We start with a minibinder of 94 residues, modelled with one strand running along a strand of its target and a helix resting on the neighbouring sheet. The target is the protein AfaD, from Gammaproteobacteria.

Here is the target: MNGSIRKMMRVTCGMLLMVMSGVSQAAELHLESRGGSGTQLRDGAKVATGRIICREAHTGFHVWMNERQVDGRAERYVVQSKDGRHELRVRTGGDGWSPVKGEGGKGVSRPGQEEQVFFDVMADGNQDIAPGEYRFSVGGACVVPQE

And here is the starting design: DKKRFLLLLTKEKNKNGAAYYFHDVNTIKDKELKKEAIELDKELEKEEDKKFPSDEVFEKQMEVNKKLYKEMGYSDEDIKEMIEFFEEERKARQ

Structure prediction before any mutation:
Amino acid sequence: MNGSIRKMMRVTCGMLLMVMSGVSQAAELHLESRGGSGTQLRDGAKVATGRIICREAHTGFHVWMNERQVDGRAERYVVQSKDGRHELRVRTGGDGWSPVKGEGGKGVSRPGQEEQVFFDVMADGNQDIAPGEYRFSVGGACVVPQE
Amino acid sequence: DKKRFLLLLTKEKNKNGAAYYFHDVNTIKDKELKKEAIELDKELEKEEDKKFPSDEVFEKQMEVNKKLYKEMGYSDEDIKEMIEFFEEERKARQ
């Protein structure tokens, strides 16, 4: 690479994420609401921010929500209010995250070896939201190289 | 606004999950805090095009959130942990 314009490094990095297979390890997760006051959510409004922590060697991160998947999309979910009368449409991800591909794919993935990275839970589409309690949980895993 | 409410997460200390809940702003007991929460929301709306709130708005958000968490009955230790989370997020996203 004697100073040549080798673009293979950028493509190789993306291809490694897409073709790498690995096993999963349990991750540490922390999820916090974004807070605020209002009755309407715009598409992409952040309703929560999460952090996934992988303390051992890993090549990526996998995050999903433990909620009903919708629209045939790995990253999109519906959360019901506690009383079951109202719904909140959300998607998880954010900068650097990509929906898991393939039939039955769940959640989003991100390549990297950082000890921790952040992800978002966002309103999926403009929506009015009824007052109430909306509970949801996320799961996550550290992607490790297959041995 | 009659339809305003606060978006706050009910914190759960589960390893892999959290509860999230929307709080009706009209249930805020302290009248001054209610005014602060509504004003904060308007300030956040003015900055909605930004990738992350300005330092001024972020600091106001942390001060309002502390008071809201206290009114909701969270311990000082839990509040500190929640605020530290957002401070770490700010560093990571800048």

The binder's second strand makes backbone hydrogen bonds from Tyr20 and Phe22 to target Tyr134 and Gly132. On its third helix, Phe85, Phe86 and Arg93 lie against target His30, Glu32 and Phe118. Every structure and outcome we discuss is computed rather than measured. We compare each design with the best one so far, which we call the parent.

Incorporating p.Ala92Leu is predicted to reduce affinity. Ala92, on the third helix, just grazes target Phe118, and with leucine the binder can no longer be placed reliably. There may be too little room for a larger side chain.

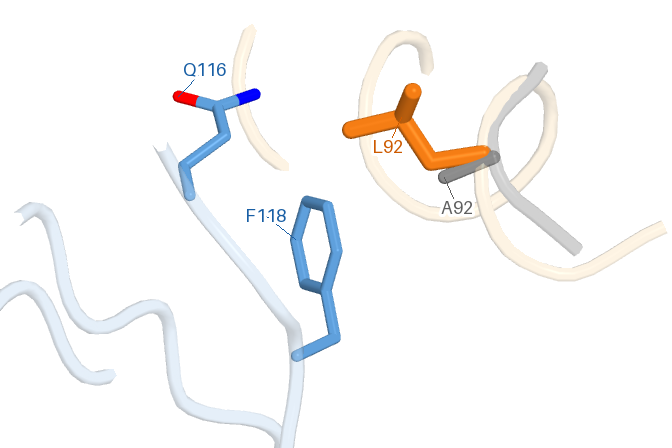
Here is p.Ala92Leu laid onto the parent's pose, with the old side chain gray, the new one orange, and target Gln116 and Phe118 blue. The close-ups each come from a single predicted structure, whose polar contacts are dashed; the text counts only contacts that most of the models share.

If we make p.Asp24Asn, predicted binding is poorer. This loop aspartate rests against target Pro131. Asparagine keeps the shape but drops the charge, and the pose becomes uncertain. Perhaps the charge helps organize the loop.

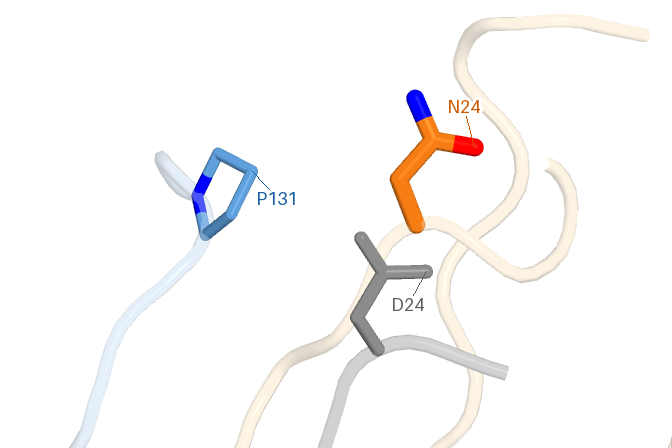
The p.Asp24Asn mutation appears beside target Pro131.

We make another change to the binder, p.Val25Ile, and the computed outcome is a decline. Val25 sits in a loop with no lasting target contact, and the isoleucine design has no dependable pose, so the contacts leave this unexplained.

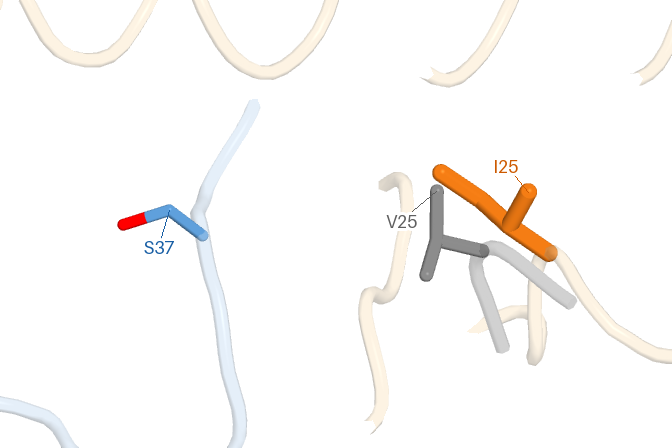
This is p.Val25Ile, with target Ser37.

According to the prediction, p.Leu9Phe makes the binder worse at holding the target. Leu9, on the first strand, has no consistent partner on AfaD in this parent. With phenylalanine no trustworthy pose emerges, possibly because the ring disturbs the binder's own packing.

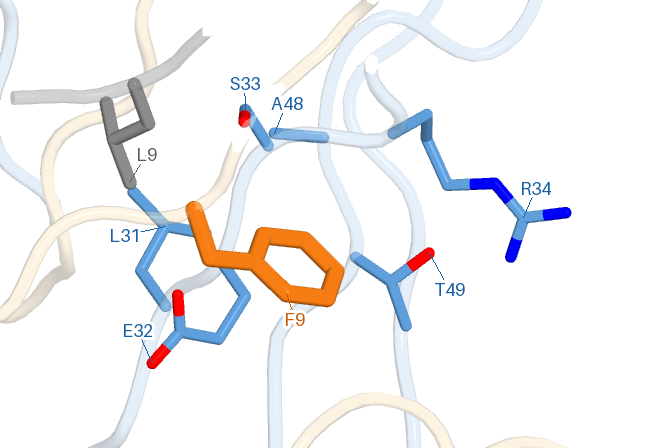
Laid onto the parent's pose, p.Leu9Phe appears with target Leu31 through Arg34, Ala48 and Thr49.

Swapped into the parent, p.Arg4Leu leaves predicted binding about the same. The loop arginine only brushes target Ser37, Gly38 and Thr39, and leucine loses that touch. As the pose shifts, binder Ala18 gains a backbone hydrogen bond with target Phe136, while binder Tyr20 leaves target Ser33. These may offset each other, and we keep the starting design.

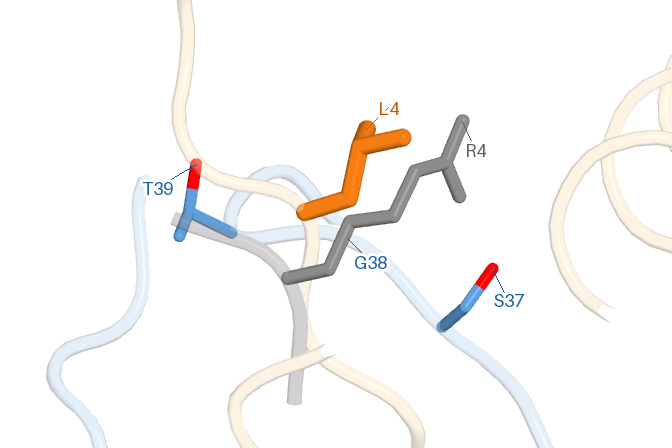
We see p.Arg4Leu with target Ser37, Gly38 and Thr39.

So, p.Met82Arg versus the parent: the new design is predicted to bind far tighter. Met82, on the third helix, had no stable target contact, but arginine forms a salt bridge with target Glu32. A long, positive side chain seems well suited to reaching this acid on the sheet. Elsewhere, binder Lys51 gains a backbone hydrogen bond to target Lys46 and a salt bridge with target Asp95, while binder Phe22 leaves target Leu88. This design becomes our parent.

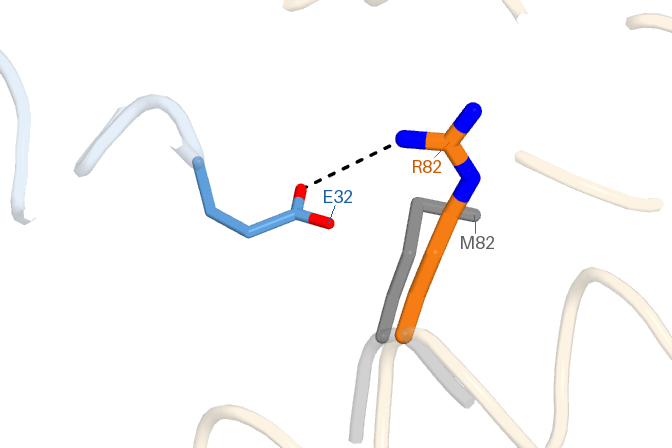
The p.Met82Arg mutation is drawn with target Glu32.

Incorporating p.Leu6Glu is expected to leave affinity essentially unchanged. Neither side chain holds onto the target from this loop position. The pose adjusts, bringing binder Asn16, Ala18 and Ala19 to target Leu29, Phe136 and Ser33, respectively, without a clear benefit. We keep the leucine.

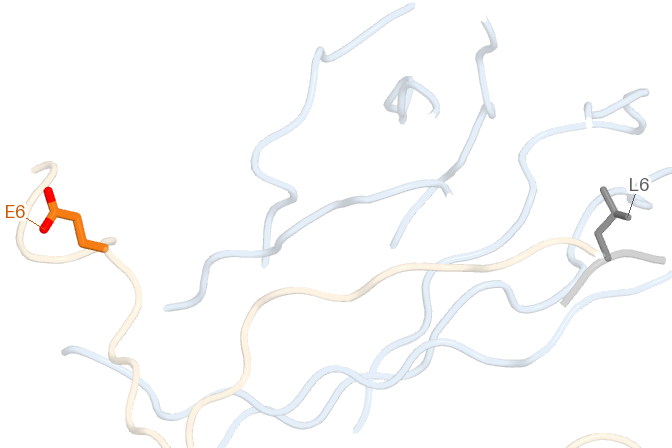
Here is p.Leu6Glu, with the parent laid onto the new pose and no target residue near enough to draw.

If p.Glu88Asn is made, modelled binding is poorer. Glu88, on the third helix, lightly touches target Arg51, Gln116 and Phe118. The shorter, neutral asparagine keeps none of these contacts, although binder Tyr21 picks up target Gly132. Reach, or negative charge near that arginine, may matter even at the margin of the interface.

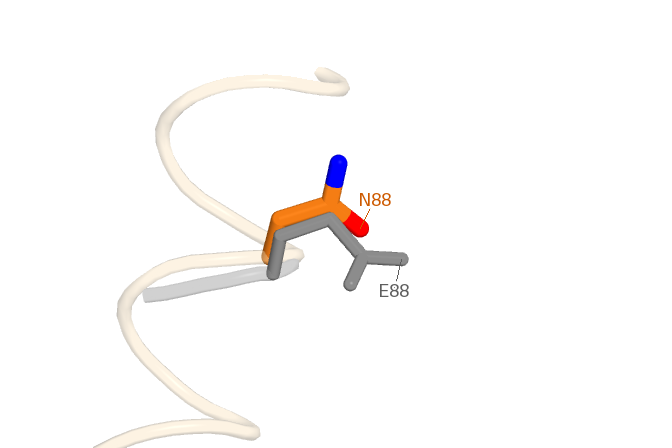
The parent is laid onto the pose of p.Glu88Asn, with no target residue in drawing range.

We change the binder by p.Glu89Tyr, and the predicted outcome is a steep decline. From the third helix, Glu89 makes a salt bridge with target Arg34 and a hydrogen bond to target Thr49, despite lying near the negative target Asp120. Tyrosine lies against target Arg34, Thr49 and Phe118 and hydrogen bonds to Asp120, but gives up both original polar links. Binder Lys51 also loses its bond to target Lys46. New packing elsewhere apparently cannot repay those losses.

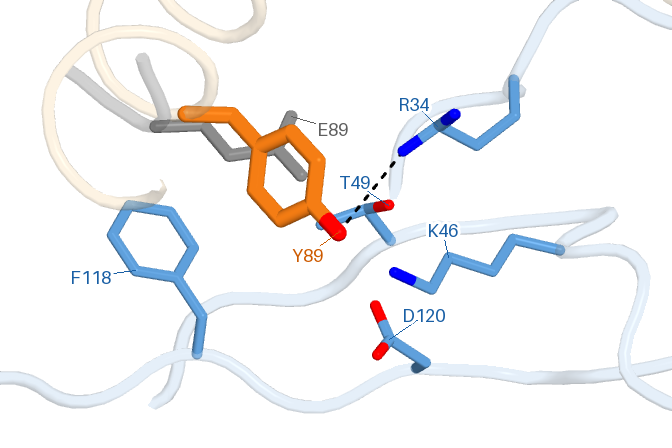
Target Arg34, Lys46, Thr49, Phe118 and Asp120 are shown with p.Glu89Tyr.

According to the prediction, p.Phe22Pro makes the binder about as good at holding the target as before. Proline still meets target Ile129 and Tyr134 from the second strand, but it has no amide hydrogen, and the backbone bond with target Gly132 disappears. In the shifted pose, binder Glu89 loses its hydrogen bond to target Thr49, while binder Asn14 and Lys15 gain bonds to target Leu29 and Leu31, which may compensate. The parent stays.

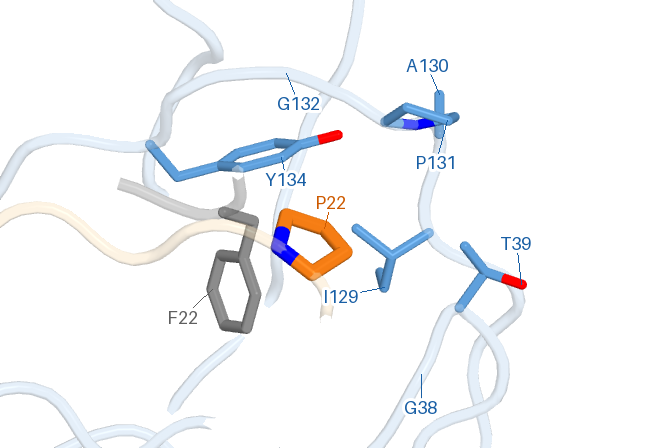
This view shows p.Phe22Pro with target residues including Ile129, Gly132 and Tyr134.

Swapped into the parent, p.Arg93His impairs predicted binding. Arg93, ending the third helix, forms a salt bridge with target Asp120, though it lies near the positive target Arg34 and Lys46. Histidine, shorter and mostly neutral, merely skims Lys46. The bridge seems to be worth more than the repulsion costs.

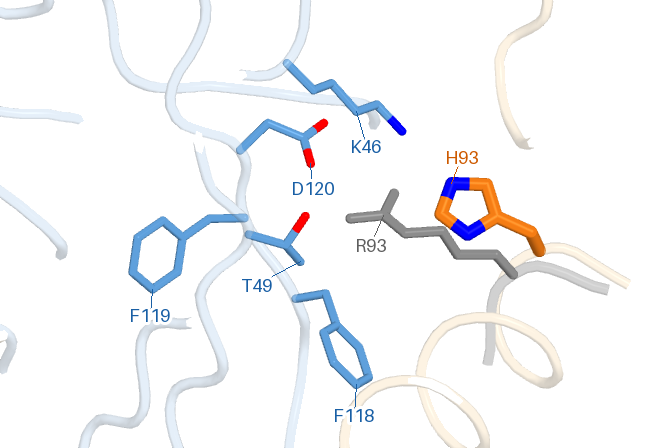
Here p.Arg93His appears with target Lys46, Thr49, Phe118, Phe119 and Asp120.

So, p.Arg82Leu versus the parent: the new design is computed to bind far more weakly. Leucine cannot form the salt bridge with target Glu32, and the binder finds no convincing pose. Both methionine and leucine fall well short of arginine on this part of the helix, which suggests that hydrophobic bulk cannot replace the charge.

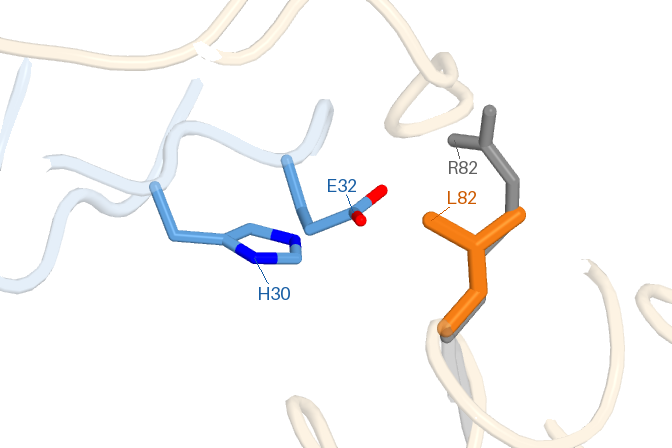
We see p.Arg82Leu laid onto the parent's pose, with target His30 and Glu32.

Incorporating p.Tyr21Met is predicted to boost affinity greatly. On the second strand, tyrosine rested against target Glu133 alone, whereas methionine reaches target Lys82, Glu133, Tyr134 and Arg135. Charged residues have hydrocarbon stems, and a flexible, nonpolar side chain can plausibly settle among them better than a rigid ring.

Binder Leu6 also gains a backbone hydrogen bond to target Ser33 and nestles against target Val47 and Leu88. In exchange, binder Phe22 lets go of target Ile129 and Gly132, and binder Lys51 loses its bond to target Lys46. We carry Met21 forward alongside Arg82.

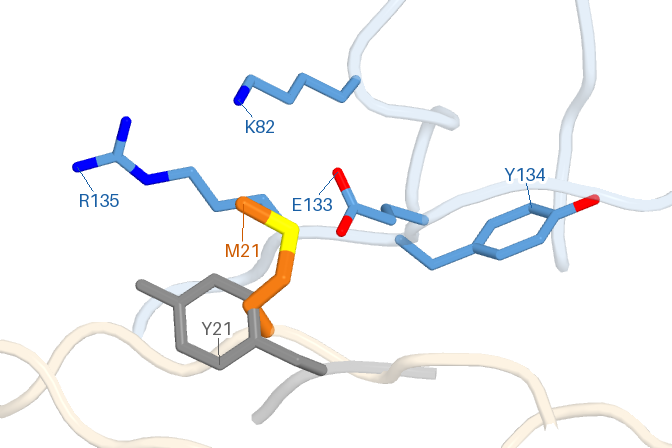
With the parent laid onto the new pose, p.Tyr21Met is shown beside target Lys82, Glu133, Tyr134 and Arg135.

If we make p.Pro53Tyr, binding is expected to be much poorer. This loop proline only grazes target Arg34, and tyrosine finds no lasting partner. The pose moves, and although binder Asp41 meets target Ser37, binder Leu6 loses target Ser33, Val47 and Leu88. Proline restricts the backbone, so its role may be to shape the loop.

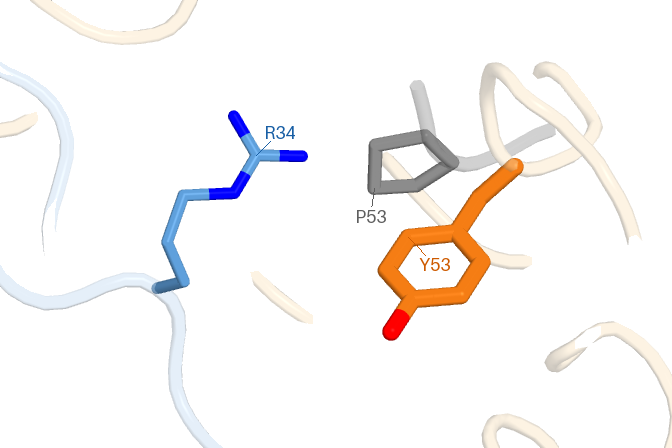
The p.Pro53Tyr mutation appears with target Arg34.

The binder now receives p.Leu7Lys, and the computed outcome is a large decline. Leu7, on the first strand, makes a backbone hydrogen bond to target Ser33. Lysine keeps no steady contact, and the binder adopts a different pose. Since lysine has the same backbone groups, we can infer that the nonpolar side chain helps position the strand.

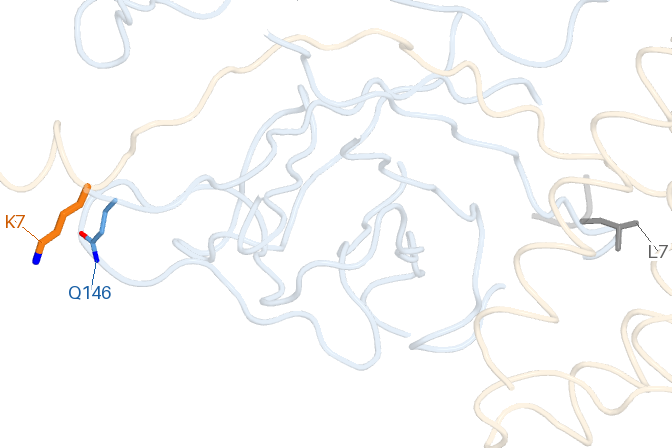
Here is p.Leu7Lys with target Gln146, the parent being laid onto the new pose.

According to the prediction, p.Leu8Met makes the binder no better or worse at holding the target. Both side chains make only glancing contact with target Ser33 from the first strand. Binder Leu6 loses its backbone bond to that serine at little apparent cost. We keep the parent.

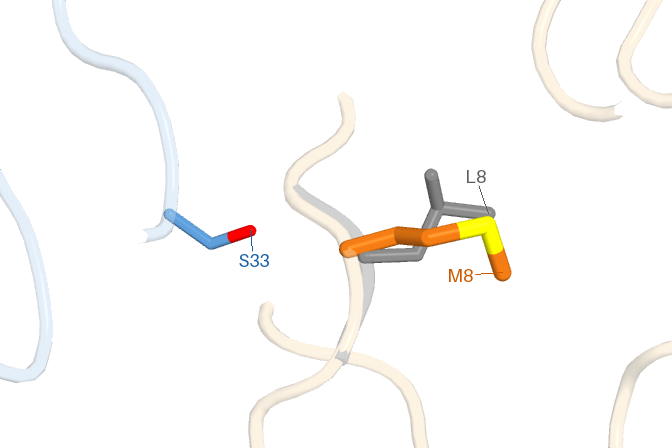
This is p.Leu8Met, beside target Ser33.

Swapped into the parent, p.Met21Ile severely impairs predicted binding. Isoleucine keeps target Glu133 but loses Lys82, Tyr134 and Arg135. The pose slides, and although the second strand gains other contacts, binder Phe5 leaves target Ile129 and binder Leu6 leaves target Val47 and Leu88. With isoleucine and tyrosine both well behind methionine, this site seems to prefer a long, unbranched side chain.

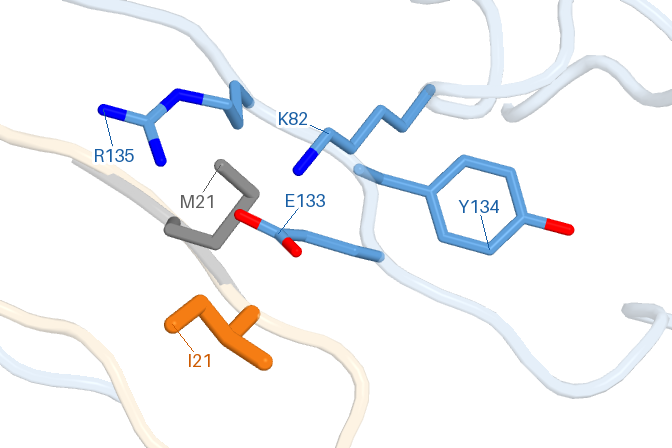
We see p.Met21Ile with target Lys82, Glu133, Tyr134 and Arg135.

The best design overall is therefore p.Tyr21Met + p.Met82Arg. It is predicted to bind far better than the start, with a confidently modelled interface.

Here is its sequence: DKKRFLLLLTKEKNKNGAAYMFHDVNTIKDKELKKEAIELDKELEKEEDKKFPSDEVFEKQMEVNKKLYKEMGYSDEDIKERIEFFEEERKARQ

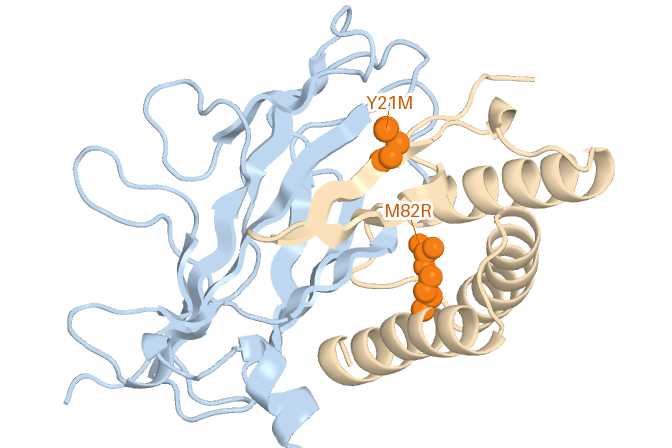
The whole complex shows the target in pale blue and the binder in pale orange, with the side chains of p.Tyr21Met + p.Met82Arg as orange spheres.

What, then, does AfaD want from a binder? The predictions favor a paired strand, with binder Ala18, Tyr20 and Phe22 bonded to the backbone of target Val138, Phe136 and Tyr134, and a flexible methionine at position 21. Nearby, binder Leu6 and Leu9 cover nonpolar target surface, while a leucine at 7 and a proline at 53 appear to support the pose.

On the third helix, Phe85 lies across the target's sheet, and the predictions favor matched charges around it: Arg82 for target Glu32, Glu89 for target Arg34, and Arg93 for target Asp120, with Glu88 reaching target Gln116. They argue against trading these for neutral side chains, or putting a rigid ring or a branched residue at 21. In the starting design, they also disfavor extra bulk at 9, 25 and 92, and removing the charge at 24. Above all, they favor flexible packing from the strand and complementary charge from the helix.